Researcher: The target is the acyl carrier protein of the Streptomyces Act minimal polyketide synthase: MAEFGQAELEEIMRQSMGEDEPVDLSAQDTRTFEELGYDSLAVLEVVNRIARTYEVQLPEEELAEVKTPIGLLAFVKERLRAAA

The starting design is a 94-residue minibinder: SDDDDDDDERIIFFFFAFLYRVLLFVERAAARGDDDDAALAEILAEAAVRRFREIRRELKSDKALEILRRYRRRYSDEASPGRKLIERLIRAAQ

Backbone model:
Amino acid sequence: MAEFGQAELEEIMRQSMGEDEPVDLSAQDTRTFEELGYDSLAVLEVVNRIARTYEVQLPEEELAEVKTPIGLLAFVKERLRAAA
Amino acid sequence: SDDDDDDDERIIFFFFAFLYRVLLFVERAAARGDDDDAALAEILAEAAVRRFREIRRELKSDKALEILRRYRRRYSDEASPGRKLIERLIRAAQ
Repeated sequence: MAEFGQAELEEIMRQSMGEDEPVDLSAQDTRTFEELGYDSLAVLEVVNRIARTYEVQLPEEELAEVKTPIGLLAFVKERLRAAA
Repeated sequence: SDDDDDDDERIIFFFFAFLYRVLLFVERAAARGDDDDAALAEILAEAAVRRFREIRRELKSDKALEILRRYRRRYSDEASPGRKLIERLIRAAQ
């Protein structure tokens, strides 16, 4: 059972940084990945793990415009909904 | 002109998207031990070094180098092929 939501994104983000530091996003969080300490490689690790786990295509050209975790959450949810 | 930093960020993002795929491949190639995969891994590593040098000359910016140095710290295993490629890129900037 591979459902994707905010809790799943938070866990993937925590694992990507390799720390025990919790990731706690509000539903309206405006912080960017950069503000949360995620560089481009860390974001791409998160994205790759999502794409593999949920078997969803996440085009890089659209991802280049996604700057926030909440934005990524919405982007992935829409792609999963469209694939269903 | 006032969007030059946004263009730089896109170039850097796409470089790291490419590099991330190379990192995944070199790790997989090392795990499998296949000579053809090892040869392709070296070709891809050379391409990554070439592209890194190009964007550094074009952007005249250390931002990509700083990202590599930060990411290197997250690799505890100095023997990993991914860590070695990141080190190779950092050396190419010197």

How does it sit?

Modeller: Binder helix 1 lays Phe13, Phe14, Phe16, Ala17 and Tyr20 across a target surface that includes Leu41, Leu44, Leu63 and Ala64. Its Glu9, Arg10 and Arg21 pair with target Lys67, Glu65 and Glu60, respectively. From helix 3, Tyr71 and Arg74 reach target Glu45. All structures and outcomes here are computed, not measured. Each variant is built on, and compared with, the best design so far, called the template.

Researcher: Binder Lys60 lies in a loop, with no steady target contact. Is Lys60Pro likely to make the binder stickier?

Modeller: No, likely less sticky, and its placement becomes uncertain. Proline restricts the backbone and may distort the loop.

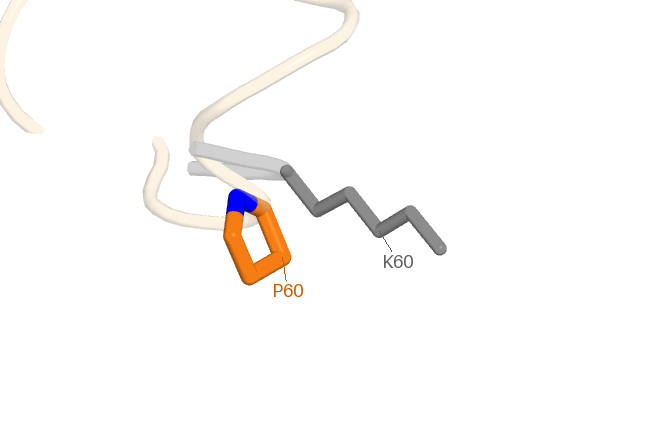
Lys60Pro overlaid on the earlier pose, with the old side chain gray and the new orange; target residues, blue in close-ups, are too distant to appear. Each close-up shows one of several predicted models, with close polar atoms joined by dashes; a bond that most other predictions lack is treated as absent in the text.

Researcher: Glu9 pairs with target Lys67, and Phe16 rests on target Ser40 and Leu41. Does Glu9Arg + Phe16Leu favour binding or disfavour it?

Modeller: The prediction favours it, so this becomes the template. Arg9 hydrogen-bonds to the backbone of target Ala64 and lies against Lys67 despite their like charges, while binder Asp6 takes over the salt bridge. Leu16 keeps the Leu41 contact. Either mutation could be responsible.

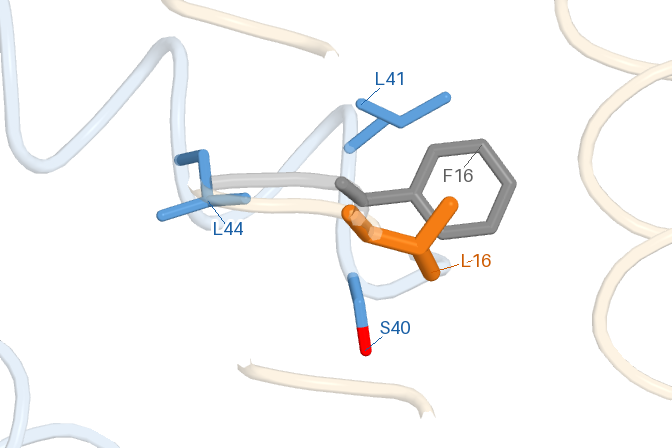
Phe16Leu beside target Ser40, Leu41 and Leu44.

Researcher: Arg28, on helix 1, makes no lasting target contact. Would Arg28Glu disrupt binding?

Modeller: No, it enhances predicted binding and is kept. Glu28 also stays clear of the target, and binder Tyr71 stops packing on target Glu45. The contacts don't explain the gain.

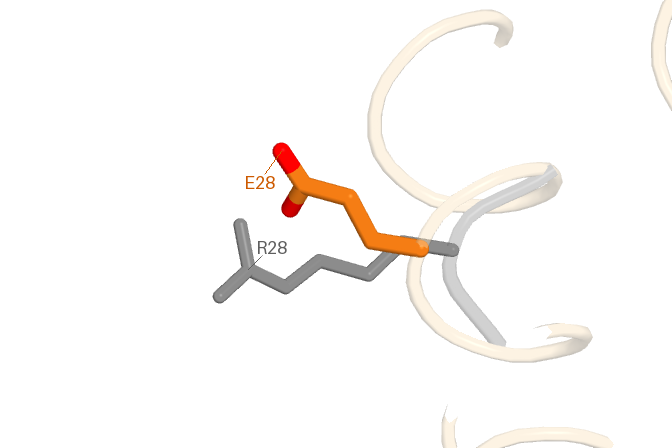
Arg28Glu, with no target residue close enough to draw.

Researcher: Phe13 packs against target Leu44, Leu63 and Ala64. Should Phe13Glu be considered a downgrade from the template?

Modeller: Yes, a large predicted downgrade, with no reliable pose. Burying a carboxylate in that hydrophobic patch is probably costly.

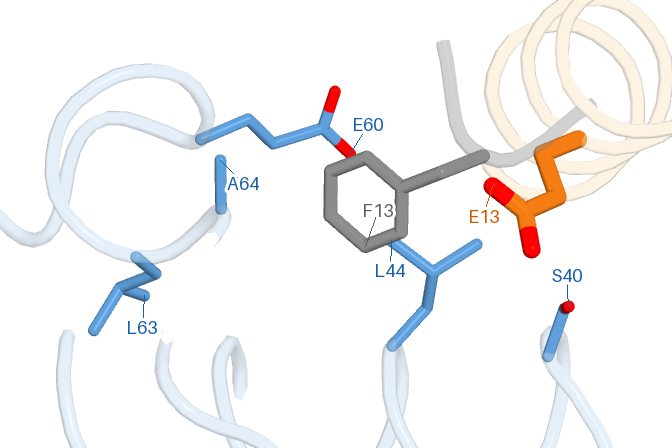
Phe13Glu with target Ser40, Leu44, Glu60, Leu63 and Ala64.

Researcher: Phe14 lies over target Glu60, Glu61 and Ala64. Could you tell me whether Phe14Asn improves affinity?

Modeller: No, predicted affinity drops sharply, and the docking is uncertain. Small, polar asparagine probably cannot replace a broad ring covering alanine and the glutamates' carbon stems.

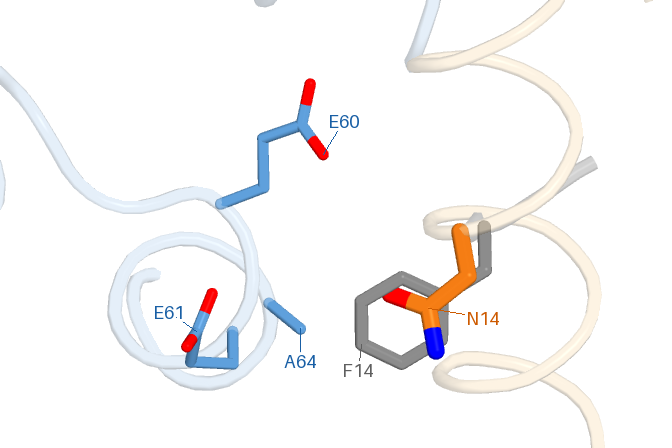
Phe14Asn with target Glu60, Glu61 and Ala64.

Researcher: Ile86, on helix 4, has no regular contact with the target. Is Ile86Val likely to make the binder stickier?

Modeller: Yes, likely stickier, and it joins the template. Val86 makes no steady contact either, so any benefit is presumably indirect, perhaps through the binder's own packing.

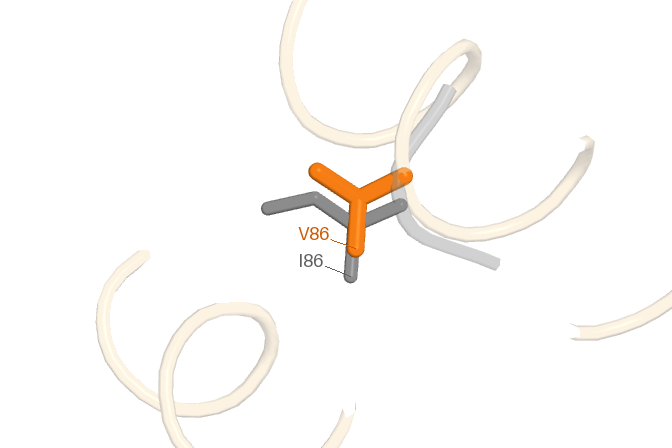
Ile86Val, with no target residue in range.

Researcher: Arg9 now touches target Ala64 and Lys67 and forms a salt bridge with Glu65, while Leu24 grazes target Asn48. Does Arg9Glu + Leu24Gln favour binding?

Modeller: It disfavours it in the prediction. Glu9 only brushes Lys67, and Gln24 just reaches target Asn48 and Arg52. Losing arginine's hydrogen bond and salt bridge is a plausible cause, but the mutations aren't separated.

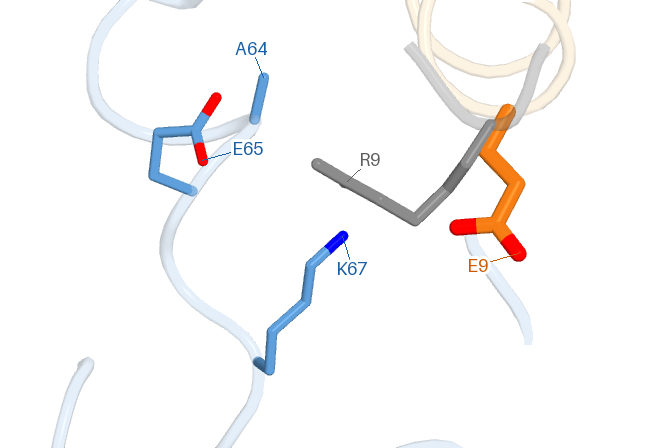
Arg9Glu with target Ala64, Glu65 and Lys67.

Researcher: Arg10 now only skims target Glu65, and Arg21 pairs with target Glu60. Would Arg10Tyr + Arg21Tyr disrupt binding?

Modeller: Yes, predicted binding is badly disrupted, leaving no dependable pose. Removing positive charges that face glutamates probably hurts, though neither mutation can be singled out.

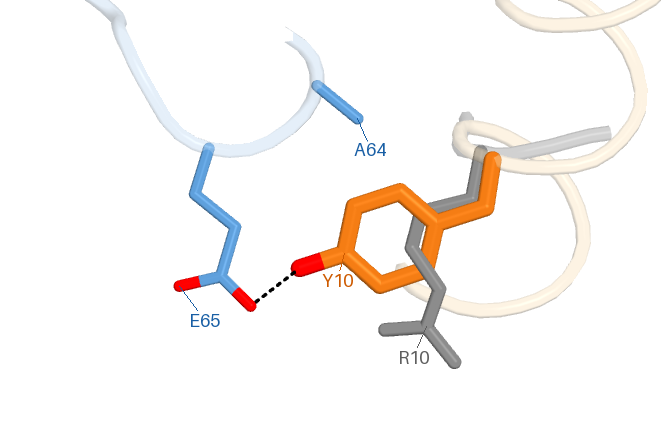
Arg10Tyr with target Ala64 and Glu65.

Researcher: Arg74 forms a salt bridge with target Glu45. Is Arg74Tyr a downgrade?

Modeller: Yes, a steep one in the model, which cannot place the binder with confidence. Neutral tyrosine cannot form that bridge, suggesting that helix 3 needs positive charge here.

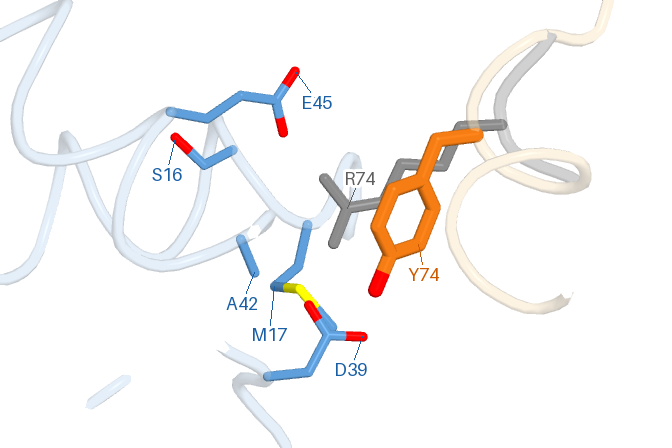
Arg74Tyr overlaid on the earlier pose, with target Ser16, Met17, Asp39, Ala42 and Glu45.

Researcher: Back to Arg9, with its contacts to target Ala64, Glu65 and Lys67. Does Arg9Lys improve affinity?

Modeller: No, computed affinity falls heavily, and the pose is doubtful. Charge alone seems insufficient: arginine's flat guanidinium may hold backbone and carboxylate together in a way lysine cannot. That doesn't explain why the variant carrying Glu9 suffers less.

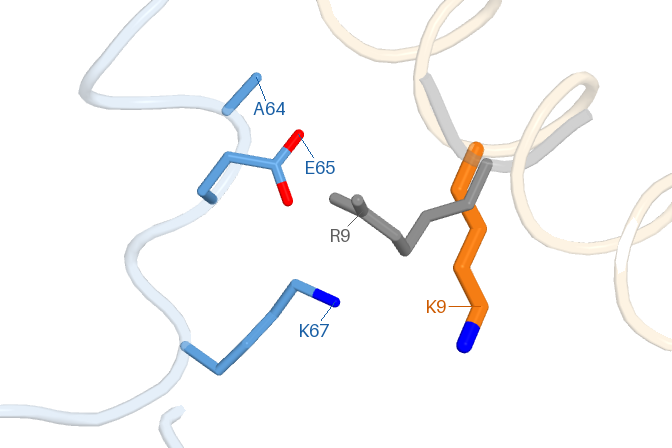
Arg9Lys with target Ala64, Glu65 and Lys67.

Researcher: Tyr71 rests against target Leu41. Is Tyr71Phe likely to make the binder stickier?

Modeller: No, likely much less sticky. Phe71 still rests on Leu41, so the contacts offer little explanation. The hydroxyl appears to matter, and it does hydrogen-bond to target Glu45 in the starting design.

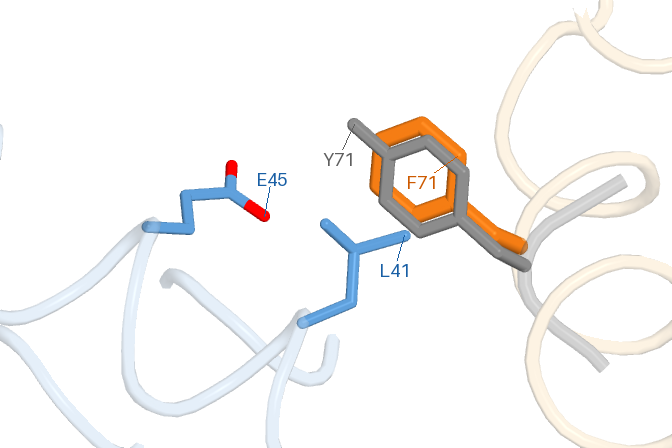
Tyr71Phe with target Leu41 and Glu45.

Researcher: Ala17 sits against target Leu44 and Glu60, and Tyr20 spans target Leu41, Leu44, Glu45 and Asn48. Does Ala17His + Tyr20Arg favour binding or disfavour it?

Modeller: The prediction strongly disfavours it and settles on no clear pose. Histidine may crowd a tight spot, or arginine may cover the leucines poorly; this variant cannot tell us which.

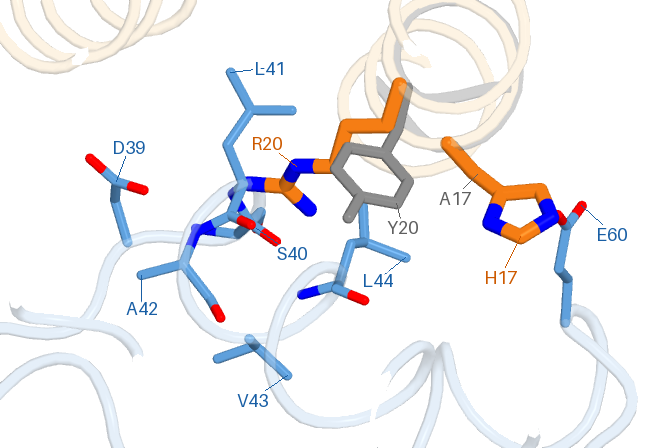
Ala17His + Tyr20Arg overlaid on the earlier pose, with target Asp39, Ser40, Leu41, Ala42, Val43, Leu44 and Glu60.

Researcher: Phe13 covers target Leu44, Leu63 and Ala64, while Leu24 lightly touches target Asn48. Would Phe13Ile + Leu24Lys disrupt binding?

Modeller: Yes, modelled binding is severely disrupted, with no trustworthy placement. Isoleucine is hydrophobic but may fill the patch less well than a ring. Lys24 could also contribute.

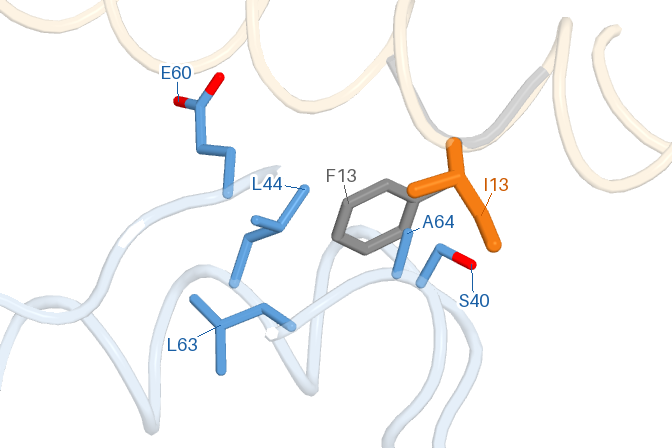
Phe13Ile overlaid on the earlier pose, with target Ser40, Leu44, Glu60, Leu63 and Ala64.

Researcher: On that same patch, should Phe13Trp be considered a downgrade?

Modeller: No, it is predicted to be essentially a lateral move, and the template keeps Phe13. Trp13 retains the packing, extends it to target Ser40 and Val43, and hydrogen-bonds to the Glu60 backbone. The site seems to accept a larger aromatic, but extra contacts need not bring a gain.

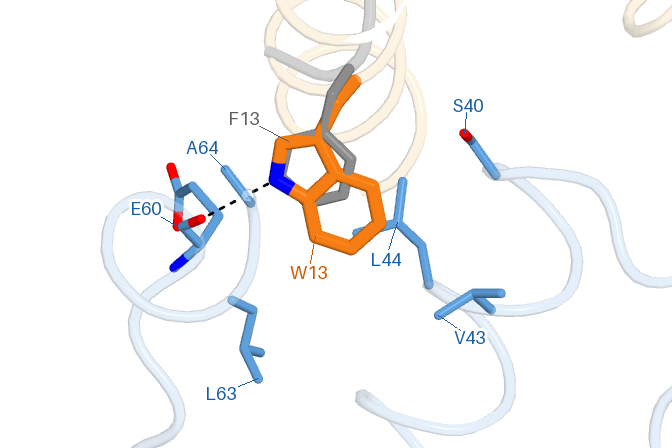
Phe13Trp with target Ser40, Val43, Leu44, Glu60, Leu63 and Ala64.

Researcher: Ala17 meets target Leu44 and Glu60, and Leu24 is just within reach of target Asn48. Does Ala17Tyr + Leu24Gln improve affinity?

Modeller: No, predicted affinity drops a long way. Tyr17 touches the same residues, and Gln24 grazes target Asn48 and Arg52, but binder Arg21 loses its salt bridge to Glu60. The ring may be displacing that pair, though Gln24's share is unknown.

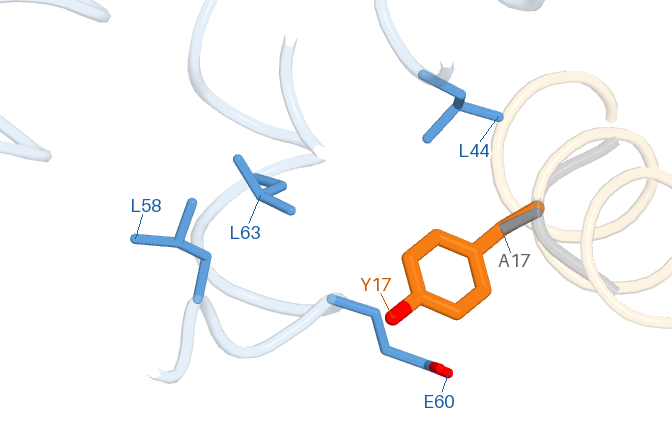
Ala17Tyr with target Leu44, Leu58, Glu60 and Leu63.

Researcher: Is Ala17Phe alone, against target Leu44 and Glu60, likely to make the binder stickier?

Modeller: No, likely far less sticky, with an uncertain pose. Here the ring is the only change, and every variant with a bulky residue at 17 fares badly, which suggests there is little room.

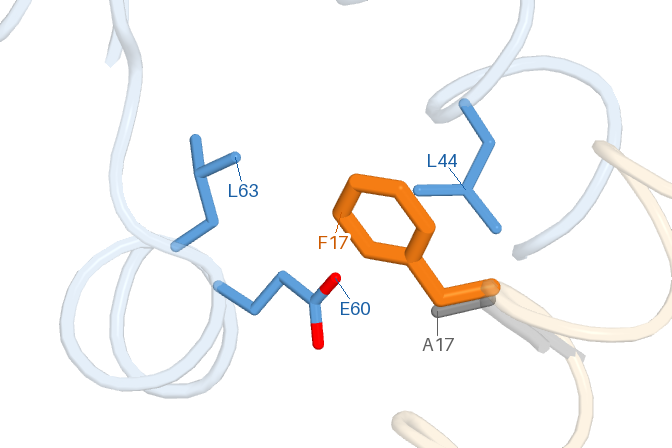
Ala17Phe with target Leu44, Glu60 and Leu63.

Researcher: Tyr75 sits in a loop without a persistent target contact. Does Tyr75Lys favour binding or disfavour it?

Modeller: It favours predicted binding and is carried forward. Lys75 forms a salt bridge with target Glu45, while binder Arg70 and Arg74 gain packing on target Asp39 and Met17, respectively. Added positive charge plausibly suits this acidic edge.

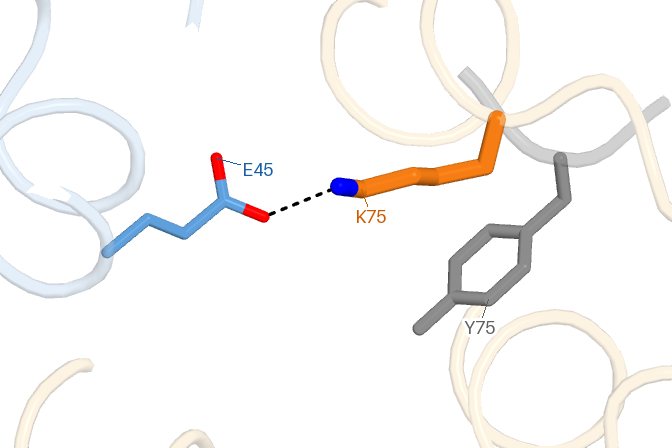
Tyr75Lys with target Glu45.

Researcher: Phe25, on helix 1, has no stable target contact. Would Phe25Leu disrupt binding?

Modeller: No, computed binding looks undisturbed, and the template stays as it is. Leu25 also remains off the interface, where one hydrophobic residue can apparently stand in for the other.

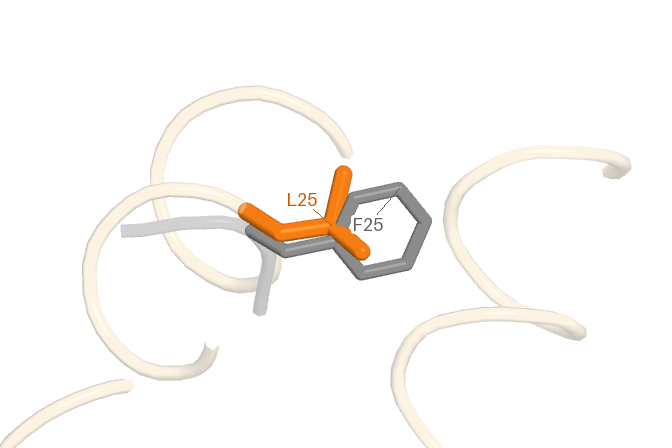
Phe25Leu, with no target residue near enough to show.

Researcher: Phe14 still covers target Glu60, Glu61 and Ala64. Is Phe14His a downgrade?

Modeller: Yes, a major predicted downgrade. His14 holds no steady contact, binder Ala17 leaves target Leu44, and binder Arg70 stops packing on target Asp39. A new salt bridge from binder Lys63 to target Glu34 does not compensate. As with asparagine, a smaller, more polar side chain seems inadequate.

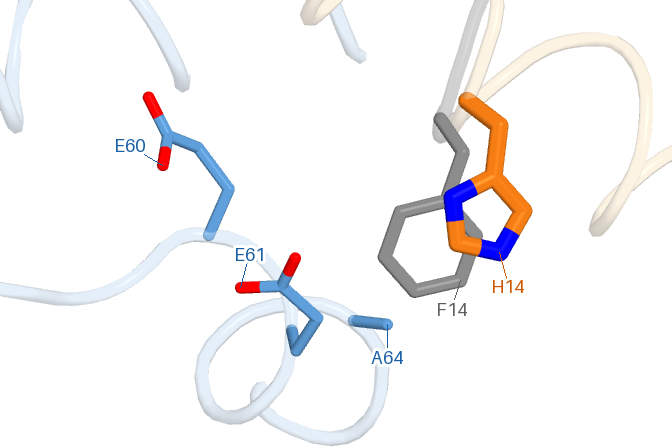
Phe14His with target Glu60, Glu61 and Ala64.

Researcher: Which design comes out best overall?

Modeller: The one carrying Glu9Arg + Phe16Leu + Arg28Glu + Tyr75Lys + Ile86Val. It is predicted to bind far better than the start, with a confidently modelled interface: SDDDDDDDRRIIFFFLAFLYRVLLFVEEAAARGDDDDAALAEILAEAAVRRFREIRRELKSDKALEILRRYRRRKSDEASPGRKLVERLIRAAQ

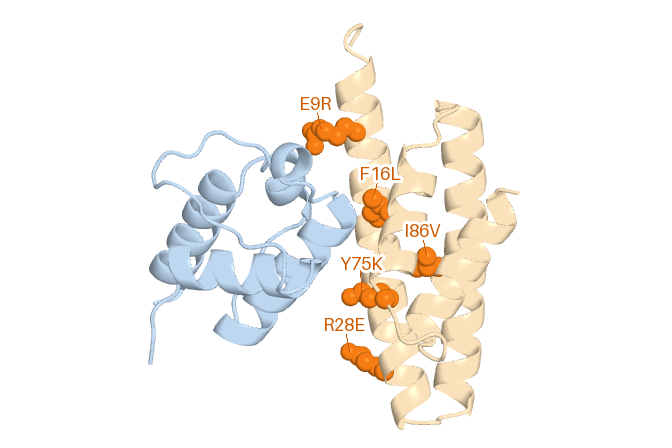
The final complex, with the target pale blue, the binder pale orange and side chains that differ from the start as orange spheres.

Researcher: What does this target want from a binder?

Modeller: The predictions favour an aromatic centre ringed by positive charge. That means phenylalanine or tryptophan at binder position 13, over target Leu44, Leu63 and Ala64, then phenylalanine at 14 and a small residue at 17. Tyr71 rests on target Leu41 and does best with its hydroxyl. Tyr20 spans both Leu41 and Leu44, though it is never changed alone.

Around the rim, they favour Arg9 at target Ala64 and Glu65, and Arg74 and Lys75 at target Glu45. Binder Arg10, Arg21 and Arg70 pair with target Glu65, Glu60 and Asp39, respectively, while binder Asp6 answers target Lys67.

They argue against charge at 13, small polar residues at 14, bulk at 17, proline at 60 and tyrosine at 74. Even conservative swaps such as Arg9Lys and Tyr71Phe are predicted to be costly.